# Side-chain replacements in a nanobody against UPF0235 protein DRP10_00435

The starting design is a nanobody (VHH) modelled against the UPF0235 protein DRP10_00435 of Candidatus Aenigmatarchaeota archaeon. All structures and effects on binding described here are computed, and none comes from experiment.

Target sequence: MEVQKTKEGIRFKVKVQPKSSRNEFAGLYHDALKIKLTAQPLEGKANKALIDFLADWFGVKKSQVEIVSGQLSNIKIIKVIGDGSNLMKRIRELTSS

Starting nanobody: QVQLVESGGRLVQTGGSLRLSCAASGDVRSLNETGWFRQAPGKEREFVAAIDLIRGSLYYADSVAGRFTISRDNAKNTVALQMNSLKPEDTAIYYCAATRLISKTESEDYWGQGTQVTVSS

Predicted complex (target, then binder):
Amino acid sequence: MEVQKTKEGIRFKVKVQPKSSRNEFAGLYHDALKIKLTAQPLEGKANKALIDFLADWFGVKKSQVEIVSGQLSNIKIIKVIGDGSNLMKRIRELTSS
Amino acid sequence: QVQLVESGGRLVQTGGSLRLSCAASGDVRSLNETGWFRQAPGKEREFVAAIDLIRGSLYYADSVAGRFTISRDNAKNTVALQMNSLKPEDTAIYYCAATRLISKTESEDYWGQGTQVTVSS
């Protein structure tokens, strides 16, 4: 998984799998972090659930999580605004298990 | 405030090619992404392909990658889906969809009425 540290925080790819039994991280899909969501795959619902899930996990506000690209796609580019070093440390916990 | 009109759906044979077009009108300057979904009878609507109108990034479902190509014509506010090597399982109603970001965390989606694609064996 590739995570880019930026001036504003971090940026990374996700692969969303909707209609799952629970919201959870599910390993890697190529260079993307795989995320299962209970939300339906329809427009907006899955995107809102994704933002909420990531904001809660990183311990940041919802406004600090953005879908930069792939609004319609199950492959998305995510930006998390905050202290880049802390955010990098947090996301590395997912890739070191 | 945004209208999407699909065209190009028809009957084609297996292995054939087809080009769908989606014309956008209205307040199109605020659209962030345009793409295609499809729905076969008795199945849920599924993502096919999308183009990020700001960054130019292209997205494809695994089932169509390498066979379908999404492209845009900014002069006409159109997005096209070139479908090659068509299979019977590609039979569906194809919907054009677009998003407009209201804020960094909220979006508004627009949908066309759909165009039927039927792939015969």

Residues are numbered sequentially along each chain, without an antibody numbering scheme. The nanobody sits over the target's Gly70–Ser73 loop, where binder residues Glu33, Phe37, Phe47, Ala50 and Thr99 gather around target Leu72. CDR2 lies against the strand carrying target Val68 and Ser69, while CDR3 reaches target Gln71, Glu66 and the helical Ile51. From the framework, binder Glu44 forms a salt bridge with target Lys19, and binder Asp62 hydrogen-bonds to target Tyr29.

Each mutant is made from, and compared with, the baseline, meaning the best design so far.

## 1. Asp109Tyr

Binder Asp109, in CDR3, only grazes the target's loop residues Glu43 and Gly44. Replacing it with tyrosine is predicted to be beneficial, and the mutant becomes the baseline.

The new ring rests against target Glu43, Gly44 and Leu72, and the residue hydrogen-bonds to target Asn47. Binder Ala97 also comes into contact with Leu72. The gain probably reflects both the added packing and the removal of a negative charge beside a target glutamate.

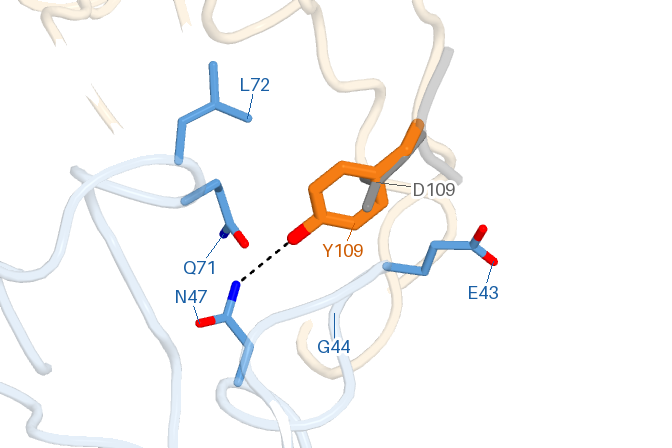
Asp109Tyr beside target Glu43, Gly44, Asn47, Gln71 and Leu72, with the old side chain in gray, the new one in orange and target residues in blue. These views use one predicted model apiece and draw its polar contacts as dashes; the text follows the consensus of the predictions, so the two can differ.

## 2. Thr99Tyr and Lys104Tyr

In CDR3, Thr99 lies against target Gln71 and Leu72, and Lys104 against target Glu66. With tyrosine at both positions, the modelled interaction gets much weaker, so the baseline stands.

Tyr99 keeps the same partners, but Tyr104 finds no lasting contact. Binder Ala97 leaves target Leu72, and binder Thr105 leaves target Ile51. The bulky rings may displace CDR3, although neither can be blamed individually.

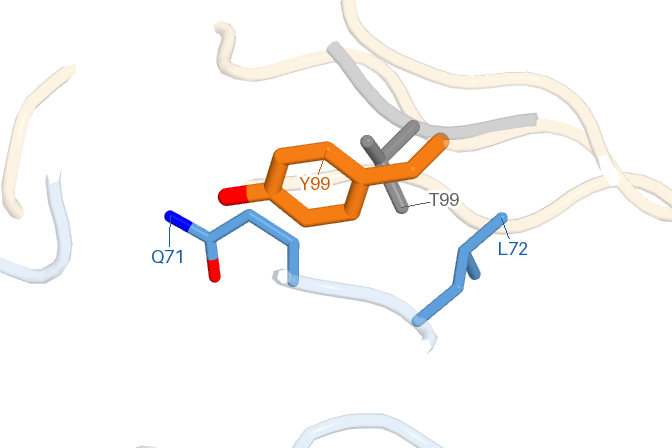
Thr99Tyr with target Gln71 and Leu72.

## 3. Glu33Asp and Thr34Ala

Glu33, in CDR1, lies along target Gly70, Gln71 and Leu72 and hydrogen-bonds to their backbone. Its neighbor Thr34 just brushes Leu72. The double mutant is inferior by the score and is set aside.

Asp33 still bonds to Gln71 and Leu72 but no longer reaches Gly70, while Ala34 remains marginal. Aspartate is one methylene shorter than glutamate, which could explain the loss, but the two replacements are not separated here.

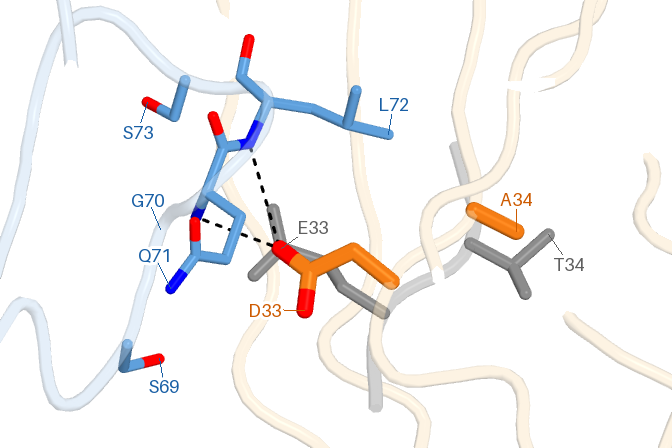
Glu33Asp and Thr34Ala near target residues Ser69 to Ser73.

## 4. Glu33Tyr

Here the glutamate that bonds to the backbone of target Gly70–Leu72 becomes a tyrosine. The result is a large predicted loss, and Glu33 stays.

The mutant cannot be placed reliably on the target, so its contacts are unknown. A carboxylate can accept hydrogen bonds from several backbone NH groups at once, an arrangement that a bulky phenol is unlikely to reproduce.

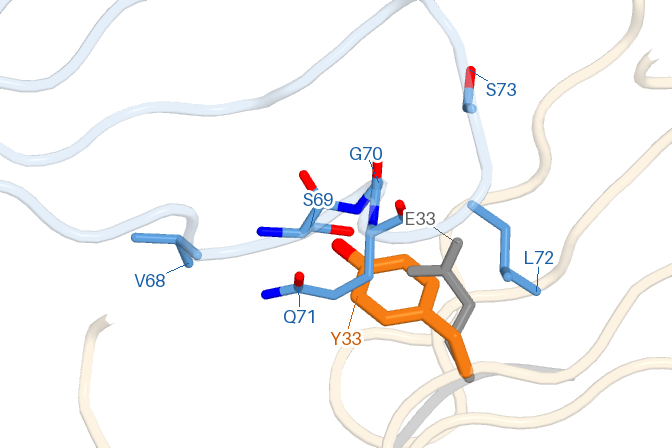
Glu33Tyr laid onto the earlier design's pose, with target residues Val68 to Ser73.

## 5. Ser57Ile

Ser57, in CDR2, makes only glancing contact with target Ser69. The isoleucine mutant is superior by the score and is carried forward as the baseline.

Ile57 lightly touches target Ser69 and Ile77, while binder Ala97 loses its contact with target Leu72. A hydrophobic side chain may suit the neighborhood of Ile77, but such faint contacts do not fully explain the gain.

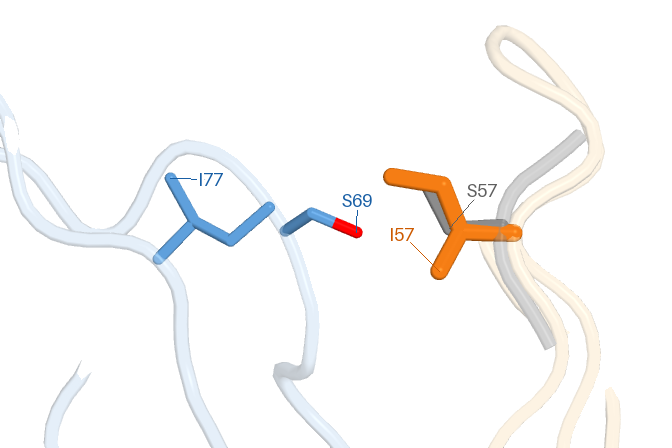
Ser57Ile with target Ser69 and Ile77.

## 6. Thr99Ser and Thr105Ile

Both threonines belong to CDR3, with Thr99 against target Gln71 and Leu72 and Thr105 against target Ile51. The pair of replacements is predicted to be neutral and is not adopted.

The smaller Ser99 only skims its former partners, and Ile105 stays on Ile51. Either both changes matter little, or a loss at one position offsets a gain at the other.

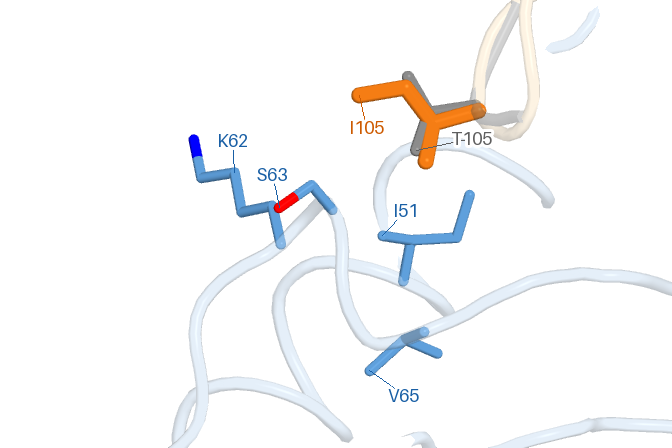
Thr105Ile with target Ile51, Lys62, Ser63 and Val65.

## 7. Thr99Val

Valine has nearly the shape of Thr99, which meets target Gln71 and Leu72, but carries a methyl in place of the hydroxyl. The modelled interaction is essentially unchanged, and the baseline keeps threonine.

Val99 preserves both contacts, although a hydrogen bond from binder Ser107 to target Gln71 disappears. The hydroxyl at position 99 therefore seems dispensable.

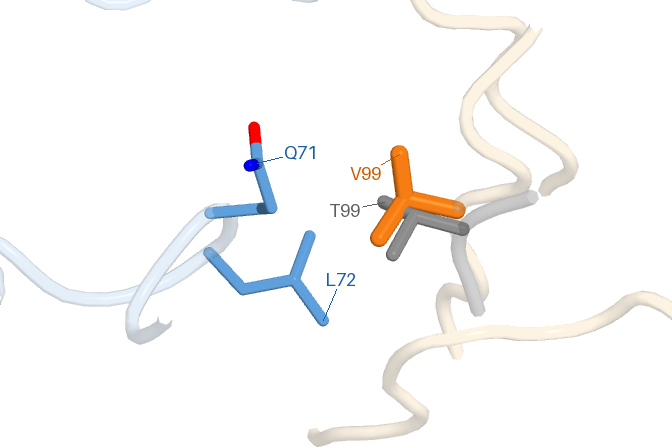
Thr99Val with target Gln71 and Leu72.

## 8. Glu33Ile and Tyr109Leu

Glu33 holds the backbone of target Gly70–Leu72. Tyr109 covers target Glu43, Gly44 and Leu72 and bonds to target Asn47. Making both aliphatic is predicted to be strongly deleterious, and the mutant is discarded.

No dependable binding pose emerges. Isoleucine's side chain cannot form hydrogen bonds, and leucine lacks tyrosine's flat ring and hydroxyl, so both replacements may contribute.

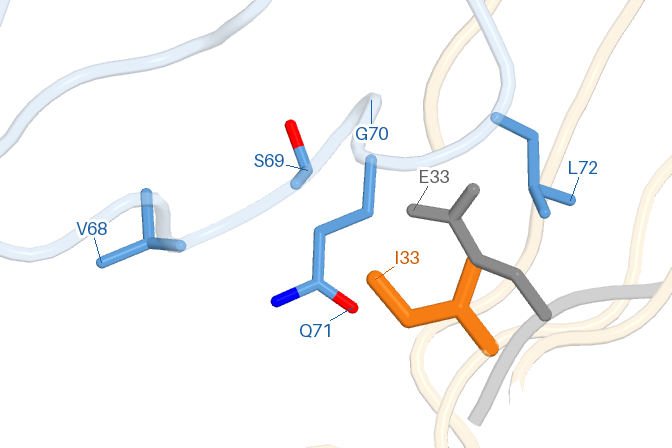
Glu33Ile with target residues Val68 to Leu72.

## 9. Thr34Met and Leu101Arg

Thr34 in CDR1 is barely in reach of target Leu72, whereas Leu101 in CDR3 rests on target Gln71. The mutant is level with the baseline by the score, and neither replacement is kept.

Met34 remains marginal, and Arg101 trades the Gln71 contact for hydrogen bonds to the backbone of target Ile67 and Val68. Binder Ala97 regains target Leu72, but binder Ser107 loses its bond to Gln71. These changes may roughly cancel, and new hydrogen bonds evidently need not bring a predicted gain.

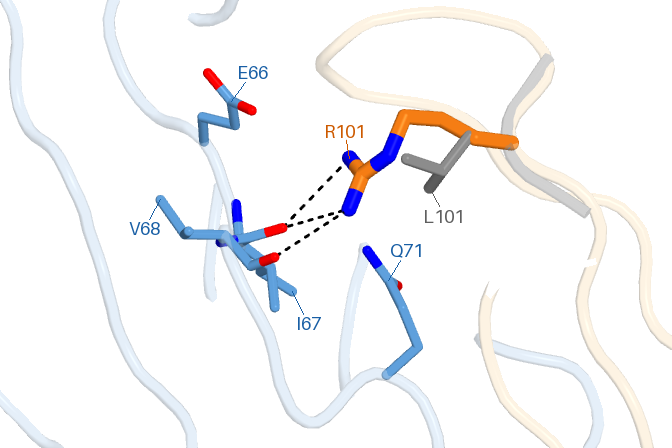
Leu101Arg with target Glu66, Ile67, Val68 and Gln71.

## 10. Lys104Thr and Tyr109Trp

In CDR3, Lys104 leans on target Glu66, while Tyr109 contacts target Glu43, Gly44, Asn47 and Leu72. Together the replacements give a predicted gain, and both enter the baseline.

Thr104 only brushes target Ile51, Ser63, Val65 and Glu66. Trp109 gives up the Asn47 hydrogen bond but adds target Leu42 to its other packing partners, and binder Trp111 now lies against target Glu43. Broader coverage of this loop is a plausible cause, though the credit cannot be divided between the two replacements.

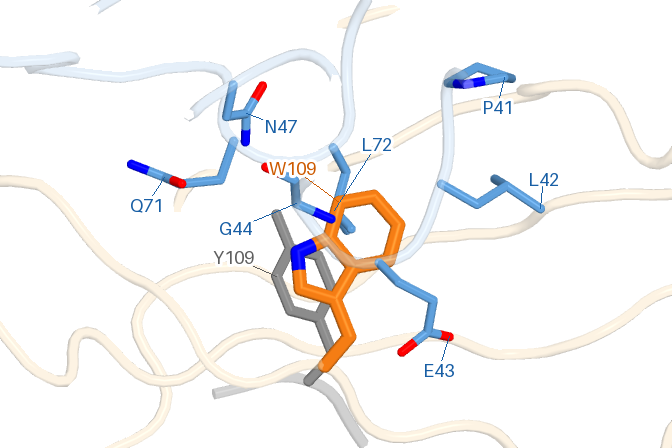
Tyr109Trp with target Pro41 to Gly44, Asn47, Gln71 and Leu72.

## 11. Gly35Asn

Gly35, in CDR1, has no side chain and only slight contact with target Leu72. With asparagine here, the mutant is far inferior by the score, so glycine is retained.

Its position on the target is too uncertain for contacts to be assigned. Glycine may leave the room that Leu72 needs, in which case a polar side chain would intrude on a largely hydrophobic pocket.

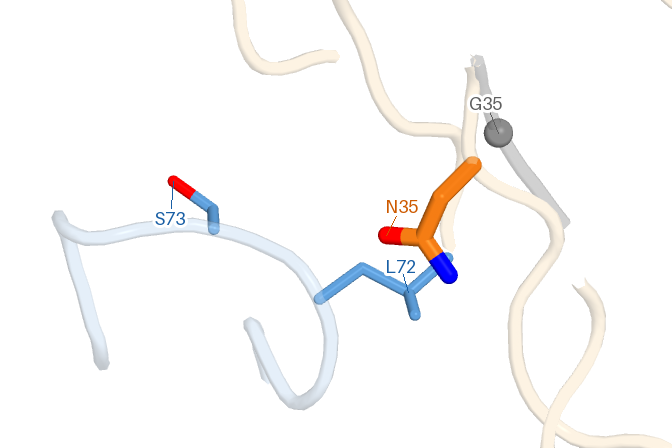
Gly35Asn laid onto the earlier design's pose, with target Leu72 and Ser73.

## 12. Ile57Leu

Ile57 sits in CDR2, in light contact with target Ser69 and Ile77. Exchanging it for its isomer is predicted to be neutral, and isoleucine remains.

Leu57 grazes the same residues. Together with the earlier replacement of serine, this suggests that hydrophobic bulk matters more here than the exact branching.

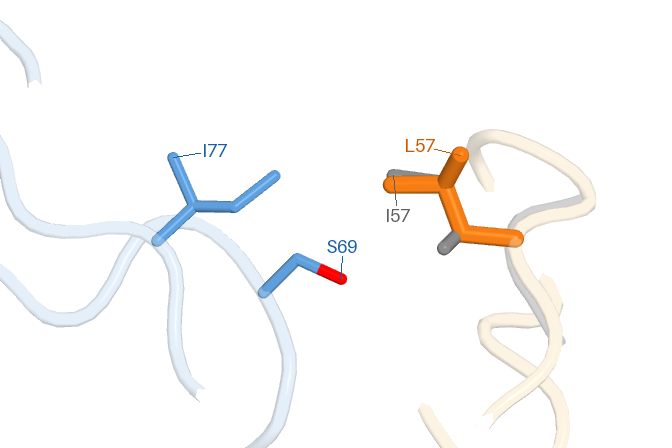
Ile57Leu with target Ser69 and Ile77.

## 13. Asp52Glu

Asp52, in CDR2, hydrogen-bonds to target Ser69. When it is lengthened to glutamate, the modelled interaction gets weaker, and the replacement is dropped.

Glu52 touches Ser69 without bonding to it, and binder Arg55 no longer lies against target Val68. Since the charge is unchanged, the likely fault is geometry, with the longer side chain carrying its carboxylate out of position.

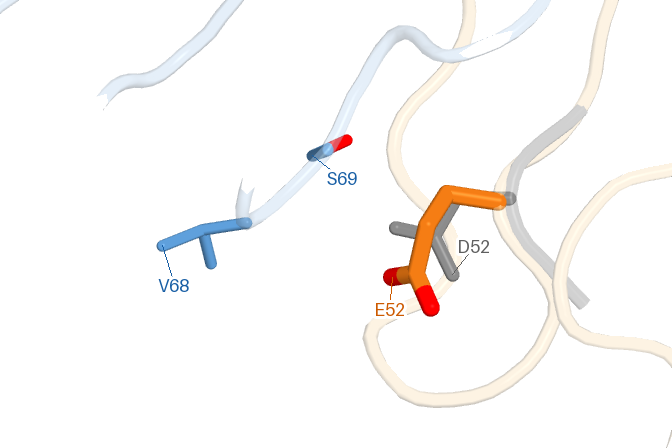
Asp52Glu with target Val68 and Ser69.

## 14. Ala50Thr

Ala50, in CDR2, sits directly against target Leu72. Threonine at this position is predicted to be deleterious, leaving the baseline as it was.

Thr50 still meets Leu72, but its surroundings rearrange. Binder Phe47 loses Leu72 and gains target Asn74, binder Tyr59 loses its bond to the target Gly70 backbone, and binder Thr99 leaves target Gln71. New contacts of binder Ala97 with Leu72 and binder Asp62 with target Tyr29 do not compensate. The branched side chain probably crowds a snug pocket.

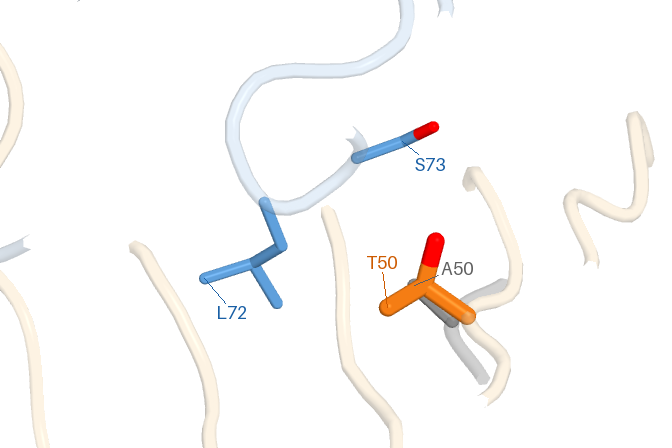
Ala50Thr with target Leu72 and Ser73.

## 15. Glu33Asp

Glu33, which bonds along the backbone of target Gly70–Leu72, is now shortened with no accompanying replacement. A predicted loss follows, and glutamate is kept.

Asp33 still touches Gln71 and Leu72 but hydrogen-bonds only to Gln71. Shortening is thus unfavorable by itself, which supports the reading of mutant 3. The site appears to need glutamate's reach as well as its charge.

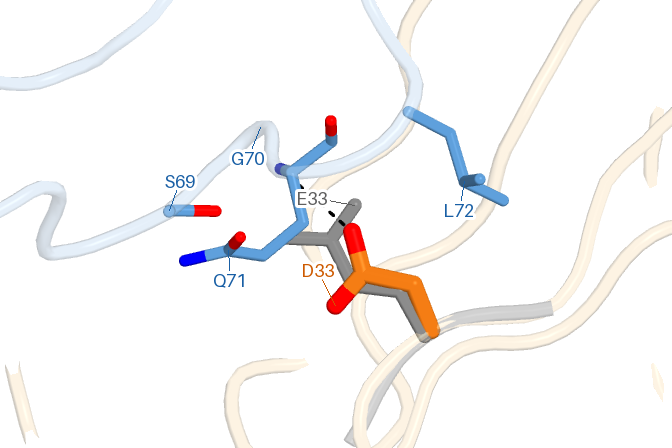
Glu33Asp with target residues Ser69 to Leu72.

## 16. Trp109Leu

Trp109, in CDR3, spans target Leu42, Glu43, Gly44 and Leu72. The leucine mutant is inferior by the score and is not taken further.

Leu109 contacts only Glu43, and binder Trp111 loses both its packing and a hydrogen bond with that residue. Hydrophobicity alone seems insufficient. Tyrosine and tryptophan bridge two target loops, whereas neither aspartate nor leucine does.

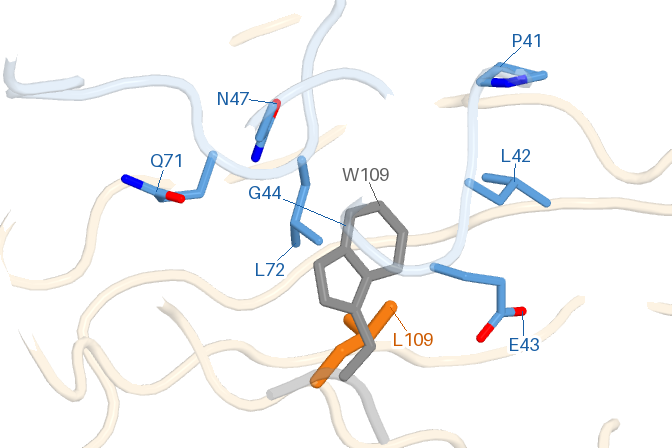
Trp109Leu with target Pro41 to Gly44, Asn47, Gln71 and Leu72.

## 17. Asp52Gln and Thr105Asn

Asp52 in CDR2 bonds to target Ser69, and Thr105 in CDR3 rests on target Ile51. Introducing the two amides weakens the modelled interaction, so neither is retained.

Asn105 keeps the Ile51 contact. Gln52 touches Ser69 without a hydrogen bond, and binder Arg55 loses its packing and backbone bond with target Val68. The resemblance to Asp52Glu points to excess length at position 52, although Asn105 may share the blame.

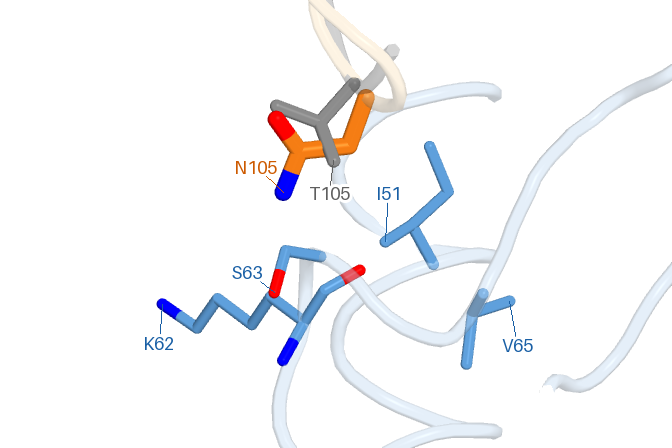
Thr105Asn with target Ile51, Lys62, Ser63 and Val65.

## 18. Tyr59Ser

Tyr59, in CDR2, lies across target Ser69, Gly70, Ser73 and Ile75, hydrogen-bonding to Ser69 and the Gly70 backbone. With serine in its place, the modelled interaction becomes far weaker, and the baseline is unchanged.

Ser59 makes only a hydrogen bond to target Ser73. Binder Glu33 also loses its bond to Gly70, although binder Ala97 gains contact with target Leu72. The ring probably both supplies packing surface and holds the hydroxyl within reach of its partners.

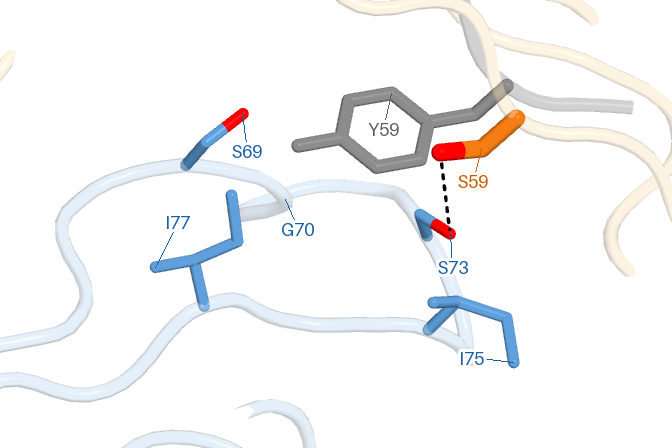
Tyr59Ser with target Ser69, Gly70, Ser73, Ile75 and Ile77.

## The resulting design

The best design is mutant 10, which differs from the start by Ser57Ile, Lys104Thr and Asp109Trp. It is far superior to the starting nanobody by the score, and its interface is predicted with confidence.

Final nanobody: QVQLVESGGRLVQTGGSLRLSCAASGDVRSLNETGWFRQAPGKEREFVAAIDLIRGILYYADSVAGRFTISRDNAKNTVALQMNSLKPEDTAIYYCAATRLISTTESEWYWGQGTQVTVSS

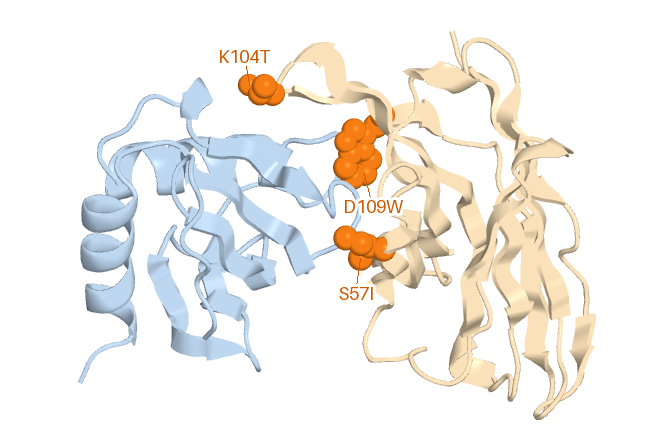
The whole final complex, with the target in pale blue, the binder in pale orange and side chains that differ from the start as orange spheres.

## What this target wants from a binder

The predictions favor a close fit around the target's Gly70–Ser73 loop. Binder Glu33 bonds to its backbone, and Tyr59 adds both packing and hydrogen bonds. Target Leu72 lies among binder residues that include Phe37, Phe47 and Ala50, and the fit appears to depend on keeping Gly35 and Ala50 small. At binder position 52, the short aspartate is preferred for bonding to target Ser69.

Around this core, the predictions favor a large aromatic at binder position 109, bridging target Leu72 and the Leu42–Gly44 loop, and isoleucine or leucine at position 57, near target Ile77. Binder position 99 accepts threonine or valine. Positions 34, 101, 104 and 105 appear more permissive, though they were varied only in pairs.

The changes to avoid are shortening Glu33 or removing its carboxylate, lengthening Asp52, enlarging Gly35 or Ala50, placing tyrosines at both 99 and 104, and giving up the aromatic ring at 59 or 109.